The target is a SiaC family regulatory phosphoprotein domain-containing protein from Bacteroidota.

Target sequence: MEVLKLKGTNVSPEVKFDHIAMTFDISGYSRPENVRDFYLPILKWLEQFVVELSTNRPSISKPIAFNFRLIYFNSSSAKFIFDMITHINAIHAIKFPVMVNWYYDEDDEELKEAGEELSEMADFSFSYYEVKKAK

Starting minibinder sequence: SRLERLLLRILTEYVNWLKENISERETVRGGEILMESMVKILERKGMYESANRVVKHFFKVLHQ

This is the structural model for those sequences.
């Protein structure tokens, strides 16, 4: 499998899932025109990553950390974020340590609450990080 | 519950998206796949009454 890189736009997140460096980041705005076409490659990549972990069983000393740095996502994107978290939970289910780091802008209580809601579907805890305004 | 409310909201929005963008047959199938995934999550957490409500809600939204 190859590293997943998608360039961000005004309506779609930047995605960099690097299974070699073990860095996994999704950032920006999510309101794509065809939400399914945008997210399907991401979900397929995650599915394959779970298969690779299950097959190869590498020694992992640090949790596999997924960084969600979304500024905003619309209701149609929420289904696909739910699916992403389902795949991340599958990593936990095959006994690899995993974490989700959920970033939210200072004073964005709705985005923080969205992370808290989504974390309830998982069998592992999210960590929450407040992003201070522009530096 | 908070989880149940989240899942019902996601299910409603996605089924409505399918109705607007995909054929009726594919809407039923796509909605069923999502609903079954949610039921598995809820049953894994022991939330069997919530799982039943998700199933009922799916068919309600499907027939709107």
């Amino acid at each position: 499998m190859e590293v997943l890189k998608l360039k961000g736009t005004n309506v779609s997140p930047e995605v960099k899932f690097d299974h070699i460096a073990m860095t996994f980041d999704i950032s920006g705005y999510s309101r794509p025109e065809n939400v399914r076409d945008f997210y399907l490659p991401i979900l397929k990549w995650l599915e394959q990553f779970v298969v690779e972990l299950s097959t190869n069983r590498p020694s992992i000393s640090k949790p596999i950390a997924f960084n969600f740095r979304l500024i905003y996502f619309n209701s149609s994107s929420a289904k696909f974020i739910f699916d992403m978290i389902t795949h991340i939970n599958a990593i936990h289910a095959i006994k690899f340590p995993v974490m989700v780091n959920w970033y939210y802008d200072e004073d964005d209580e709705e985005l923080k609450e969205a992370g808290e809601e989504l974390s309830e579907m998982a069998d592992f805890s999210f960590s929450y990080y407040e992003v201070k305004k522009a530096k | 519950s908070r989880l149940e409310r989240l899942l019902l909201r996601i299910l409603t929005e996605y089924v409505n998206w399918l109705k607007e963008n995909i054929s009726e047959r594919e809407t039923v199938r796509g909605g069923e796949i999502l609903m079954e995934s949610m039921v598995k999550i809820l049953e894994r957490k022991g939330m069997y009454e919530s799982a039943n409500r998700v199933v009922k809600h799916f068919f309600k939204v499907l027939h709107q």

All the structures and binding effects described here come from computation, and none has been measured in a laboratory.

What happens with L6V, which shortens a leucine on the binder's first helix that rests against the target's E117 and L118? Predicted binding is essentially unchanged, and the starting design stays. Valine keeps E117 but loses L118, and the backbone of binder L3 loses a hydrogen bond to target E120. These contacts seem to contribute little.

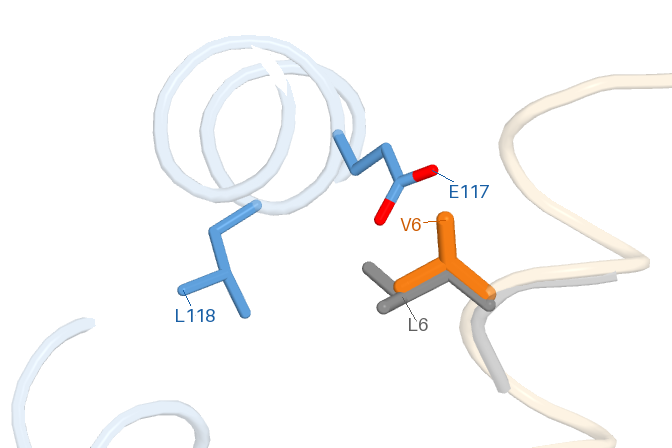
L6V is shown beside target E117 and L118, with the old side chain gray, the new one orange and the target's residues blue. Here and below, any dashes link polar atoms that lie close in one sampled model; only those that persist from model to model count as bonds in the text.

How about T12S, at a first-helix position with no lasting contact with the target? Predicted affinity stays about level, so threonine remains. Serine makes no stable contact either, which probably explains why the missing methyl group hardly matters.

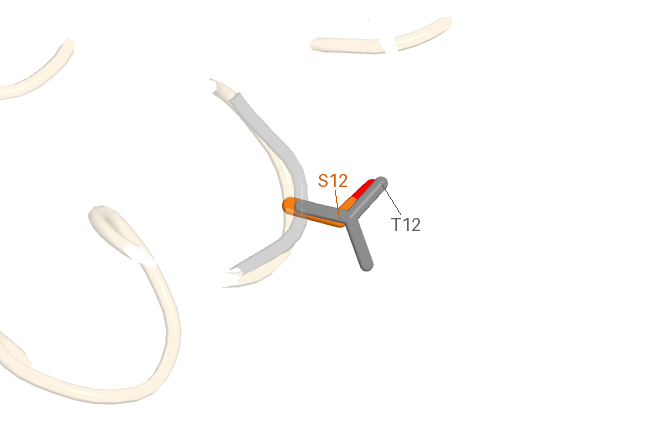
T12S is shown with no target residue near enough to draw.

Does shape matter in I41L, which moves a branch in a second-helix side chain lying against target F82 and M121? The predicted effect is positive, and this candidate becomes the best design so far. Leucine keeps M121 and gives up F82. Elsewhere, binder I10 gains contact with target A78 and binder E13 forms a hydrogen bond to target S75, while binder K45 loses its bond to the backbone of target A122. Leucine may let the helices settle more comfortably against the target.

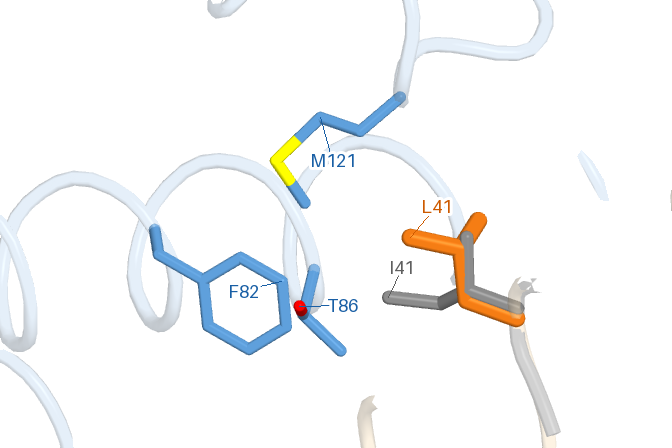
I41L is shown with target F82, T86 and M121.

Can histidine stand in for arginine in R2H, where the first-helix arginine forms a salt bridge with target E116 and touches E117 and E120? Predicted affinity decreases sharply, and the swap is dropped. Histidine only grazes E120. Shorter and mostly uncharged at neutral pH, it is probably a poor partner for this cluster of acidic side chains.

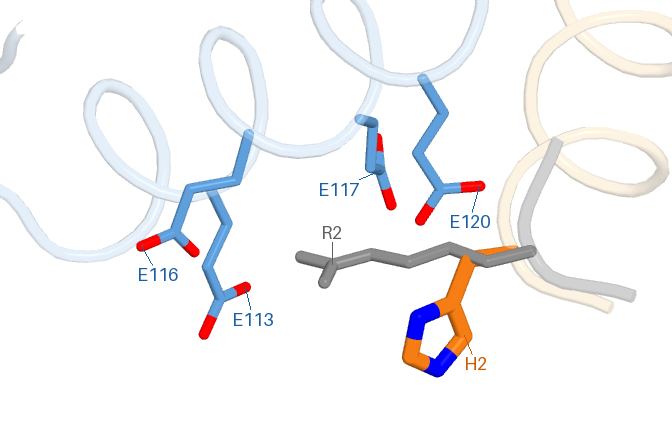
R2H appears with target E113, E116, E117 and E120.

What would you expect from M38H, which puts a ring in place of a second-helix methionine that leans on target F82? This candidate is predicted to bind far worse than the best design so far. It yields no reliable bound arrangement, so its contacts cannot be read. A polar ring may be hard to accommodate beside the greasy phenylalanine.

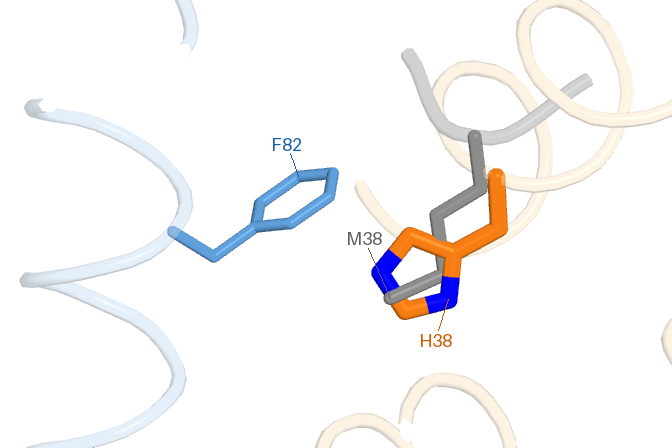
M38H is shown next to target F82.

And Y14Q, replacing a first-helix tyrosine that lies against target K79 and F80? Predicted binding is greatly reduced, and the binder can no longer be placed with confidence. A plausible explanation is that glutamine lacks the broad, flat surface that tyrosine offers to the lysine's carbon chain and the neighboring phenylalanine.

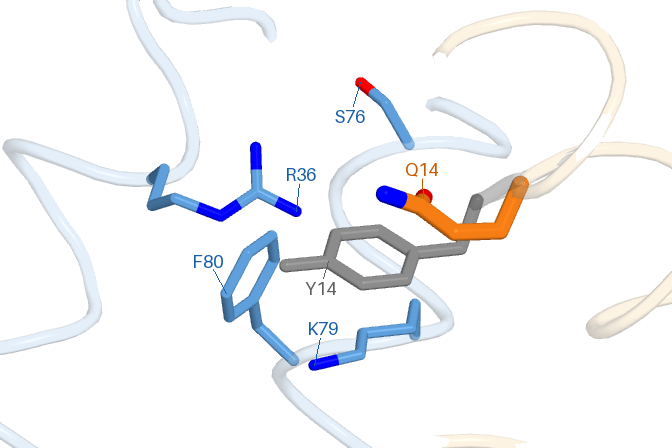
Y14Q is shown among target R36, S76, K79 and F80.

What does a larger side chain do in L18Y, where the first-helix leucine only brushes target R36? The swap is computed to be strongly unfavorable. No dependable model of the complex emerges, so contacts cannot explain the result. Tyrosine might crowd the interface or disturb the binder's own fold.

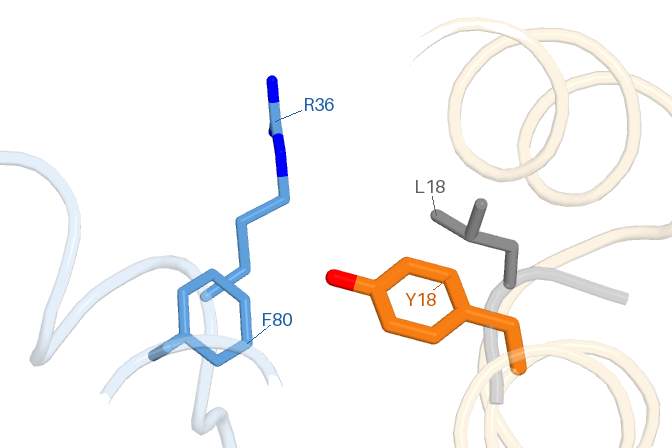
L18Y appears alongside target R36 and F80.

Suppose the binder residue against target F82 changes but stays hydrophobic, as in M38L? The predicted effect is strongly negative, and methionine stays. Leucine still meets F82, but binder L34 loses that contact, and binder I10 trades target A78 for F82. Hydrophobicity alone seems insufficient here, and methionine's flexible, unbranched chain may fit where a branched one displaces its neighbors.

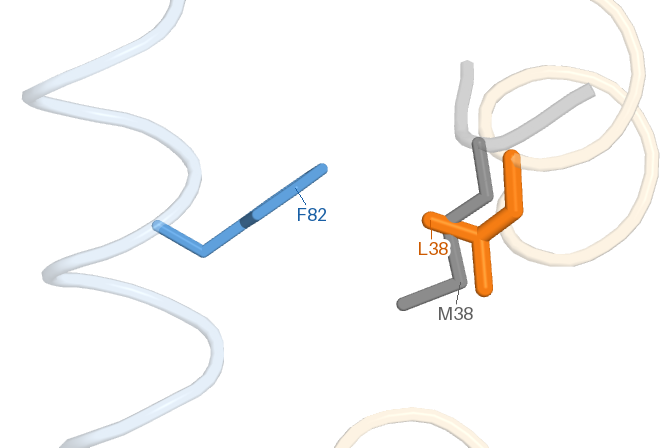
M38L is drawn with target F82.

What follows from K45R, when the second-helix lysine already touches target M121, forms a salt bridge with D123 and donates a hydrogen bond to the backbone of E120? Predicted affinity increases, and K45R joins I41L in the best design so far. Arginine keeps those interactions and adds hydrogen bonds to the backbones of target M121 and A122, although binder L3 loses its backbone bond to E120. The likely advantage is arginine's broad guanidinium group, which can reach several backbone oxygens while keeping the positive charge.

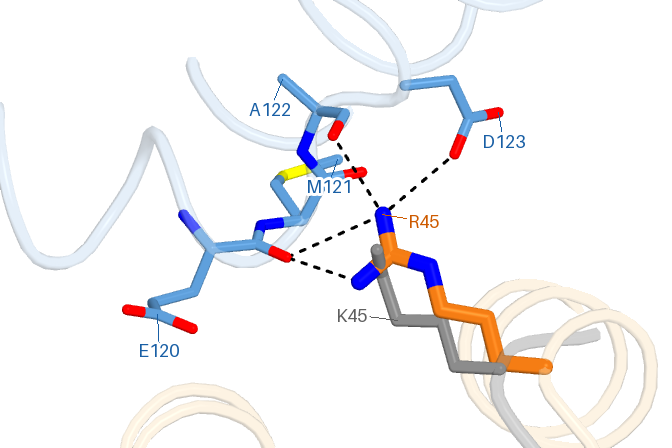
K45R is shown with target E120, M121, A122 and D123.

How does a smaller, more polar residue fare in L34T, where the second-helix leucine spans target K79 and F82? Predicted binding is reduced, so leucine is retained. Threonine holds on to K79 but no longer reaches F82, and the lost hydrophobic contact probably accounts for the cost.

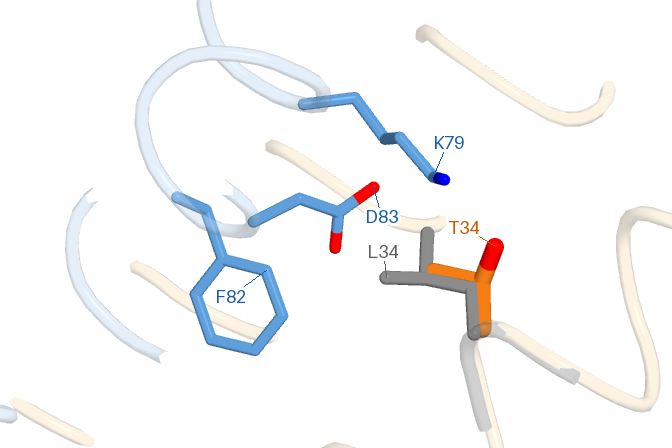
L34T appears with target K79, F82 and D83.

What if the binder's leucine against target M121 becomes more flexible, through L41M? This candidate is predicted to bind much worse than the best design so far. Yet methionine touches both M121 and F82 on the target, and binder I10 also gains F82, so the contacts do not explain the loss. Leucine's shape may simply fit better than that of either isoleucine or methionine.

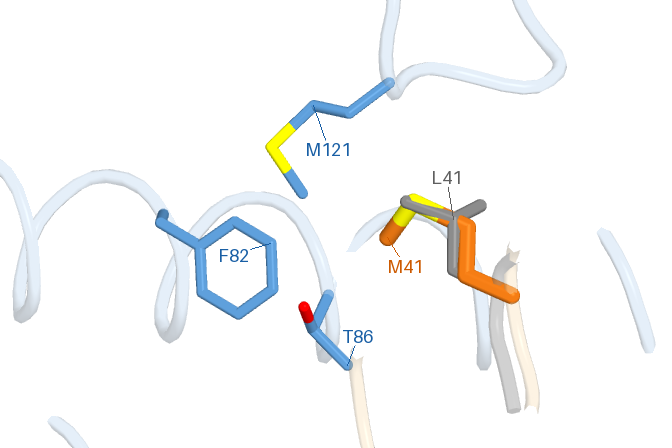
L41M is drawn beside target F82, T86 and M121.

Does trimming a carbon make a difference in I22V, at a binder loop residue resting on target R36? Predicted binding is improved, and the swap is carried forward with I41L and K45R. Valine only skims R36, so there is no added contact to account for the gain. Perhaps the smaller side chain gives the loop or the target's arginine more room.

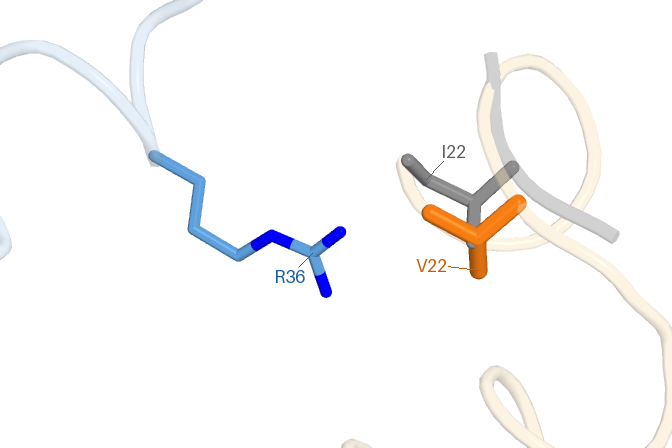
I22V is shown near target R36.

What about adding a carbon with V15I, where the first-helix valine has no persistent target contact? The predicted effect is roughly neutral, and the best design so far keeps valine. Isoleucine does not engage the target either, and the extra bulk appears to be tolerated.

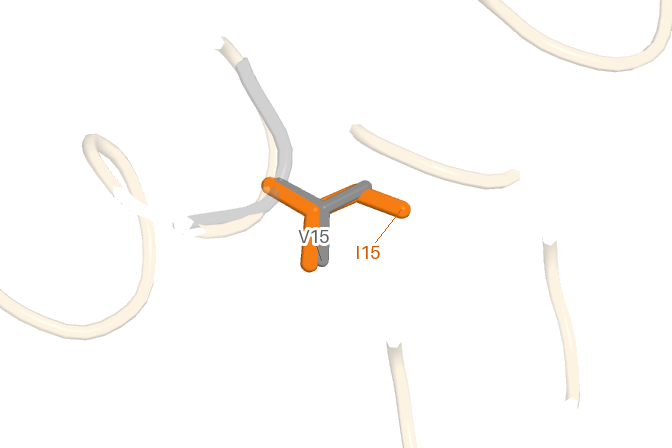
V15I is shown without target residues, since none lies close enough.

How does a negative charge do in Y14E, replacing the binder's ring against target K79 and F80? Predicted affinity decreases steeply. Glutamate forms a salt bridge with target R36 and still touches K79, but loses F80. Binder E13 and W17 also stop resting against target S75 and V35, respectively, while binder R2 gains target E117 and binder L6 gains target M121. Together with Y14Q, this suggests that the aromatic surface matters more than a new charge pair.

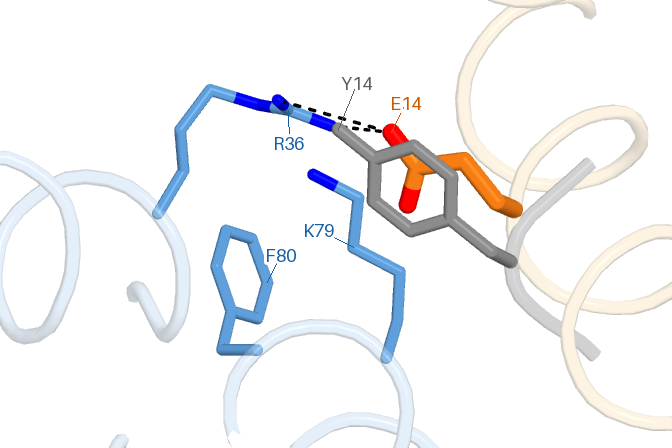
Y14E appears with target R36, K79 and F80.

What happens when M38A cuts the binder's methionine against target F82 down to a methyl group? The swap is computed to be unfavorable and is left behind. Alanine scarcely reaches F82, while binder S37 comes into contact with it and binder E26 forms a salt bridge with target R36. The loss is milder than those from histidine and leucine, so a gap may be easier to accommodate than a misfit, although those swaps were made in an earlier design.

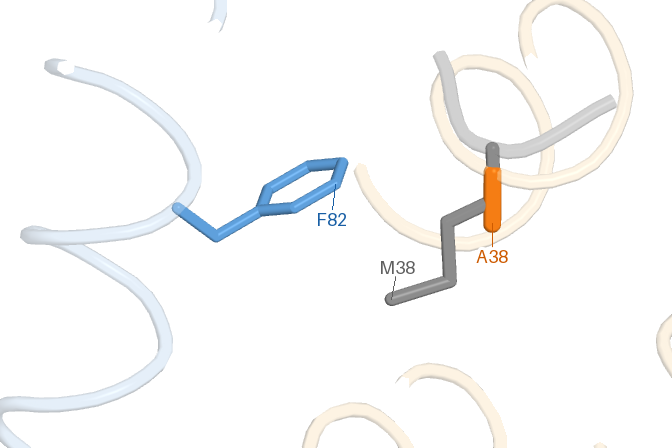
M38A is shown beside target F82.

Can valine serve in L3V, where the first-helix leucine lies across target E120 and M121? The predicted effect is negative and large. Valine keeps only E120, while binder L6 and L7 pick up M121. Those substitute contacts apparently do not make up for leucine's reach.

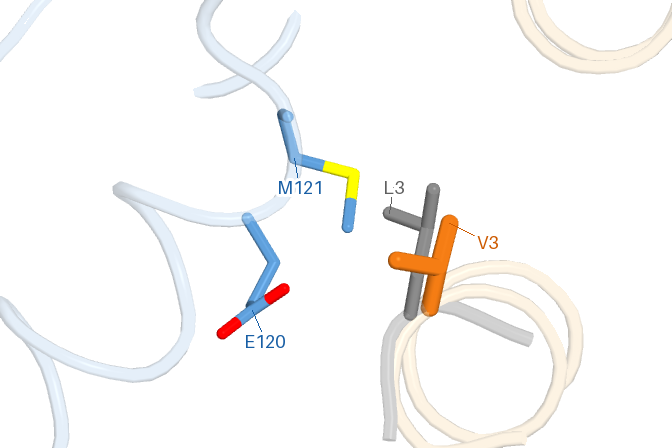
L3V is drawn with target E120 and M121.

The best design overall is I22V+I41L+K45R. It is predicted to bind far better than the starting design, and its interface is modelled with confidence.

Final sequence: SRLERLLLRILTEYVNWLKENVSERETVRGGEILMESMVKLLERRGMYESANRVVKHFFKVLHQ

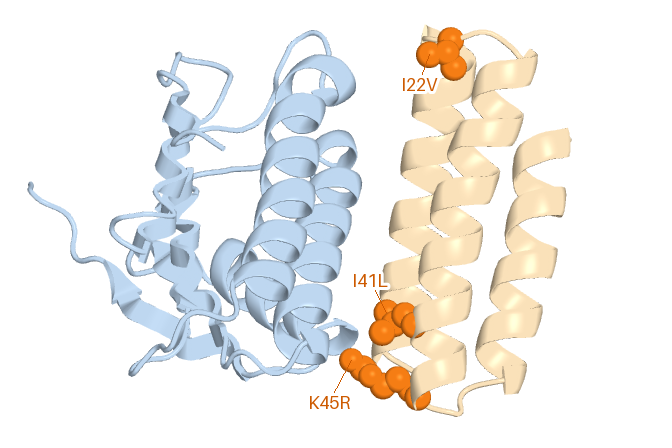
The whole final complex is shown with the target pale blue, the binder pale orange and the side chains changed by I22V+I41L+K45R as orange spheres.

So what does this target want from a binder? The predictions favor hydrophobic side chains of particular shapes around its F82 and M121: the binder's L34 and flexible M38 against the former, and its L3 and L41 against the latter. They favor the aromatic Y14 on the binder against target K79 and F80. They also favor long, positively charged side chains at the target's acidic patch, with binder R2 near E120 and binder R45 reaching both D123 and the backbone from E120 to A122. In the binder's loop, valine at position 22 is preferred to isoleucine beside target R36. Binder L7, R9, I10, E13, W17 and R44 also contact the target, but no swap tests their importance.

On the binder, the predictions tolerate conservative swaps at positions 6, 12 and 15. They argue against shortening L3 or L34, putting histidine at 2, trading the ring at 14 for a polar or acidic chain, and placing tyrosine at 18. They also disfavor histidine, leucine or alanine at 38 and methionine at 41, where fit appears to count for more than simply touching more of the target.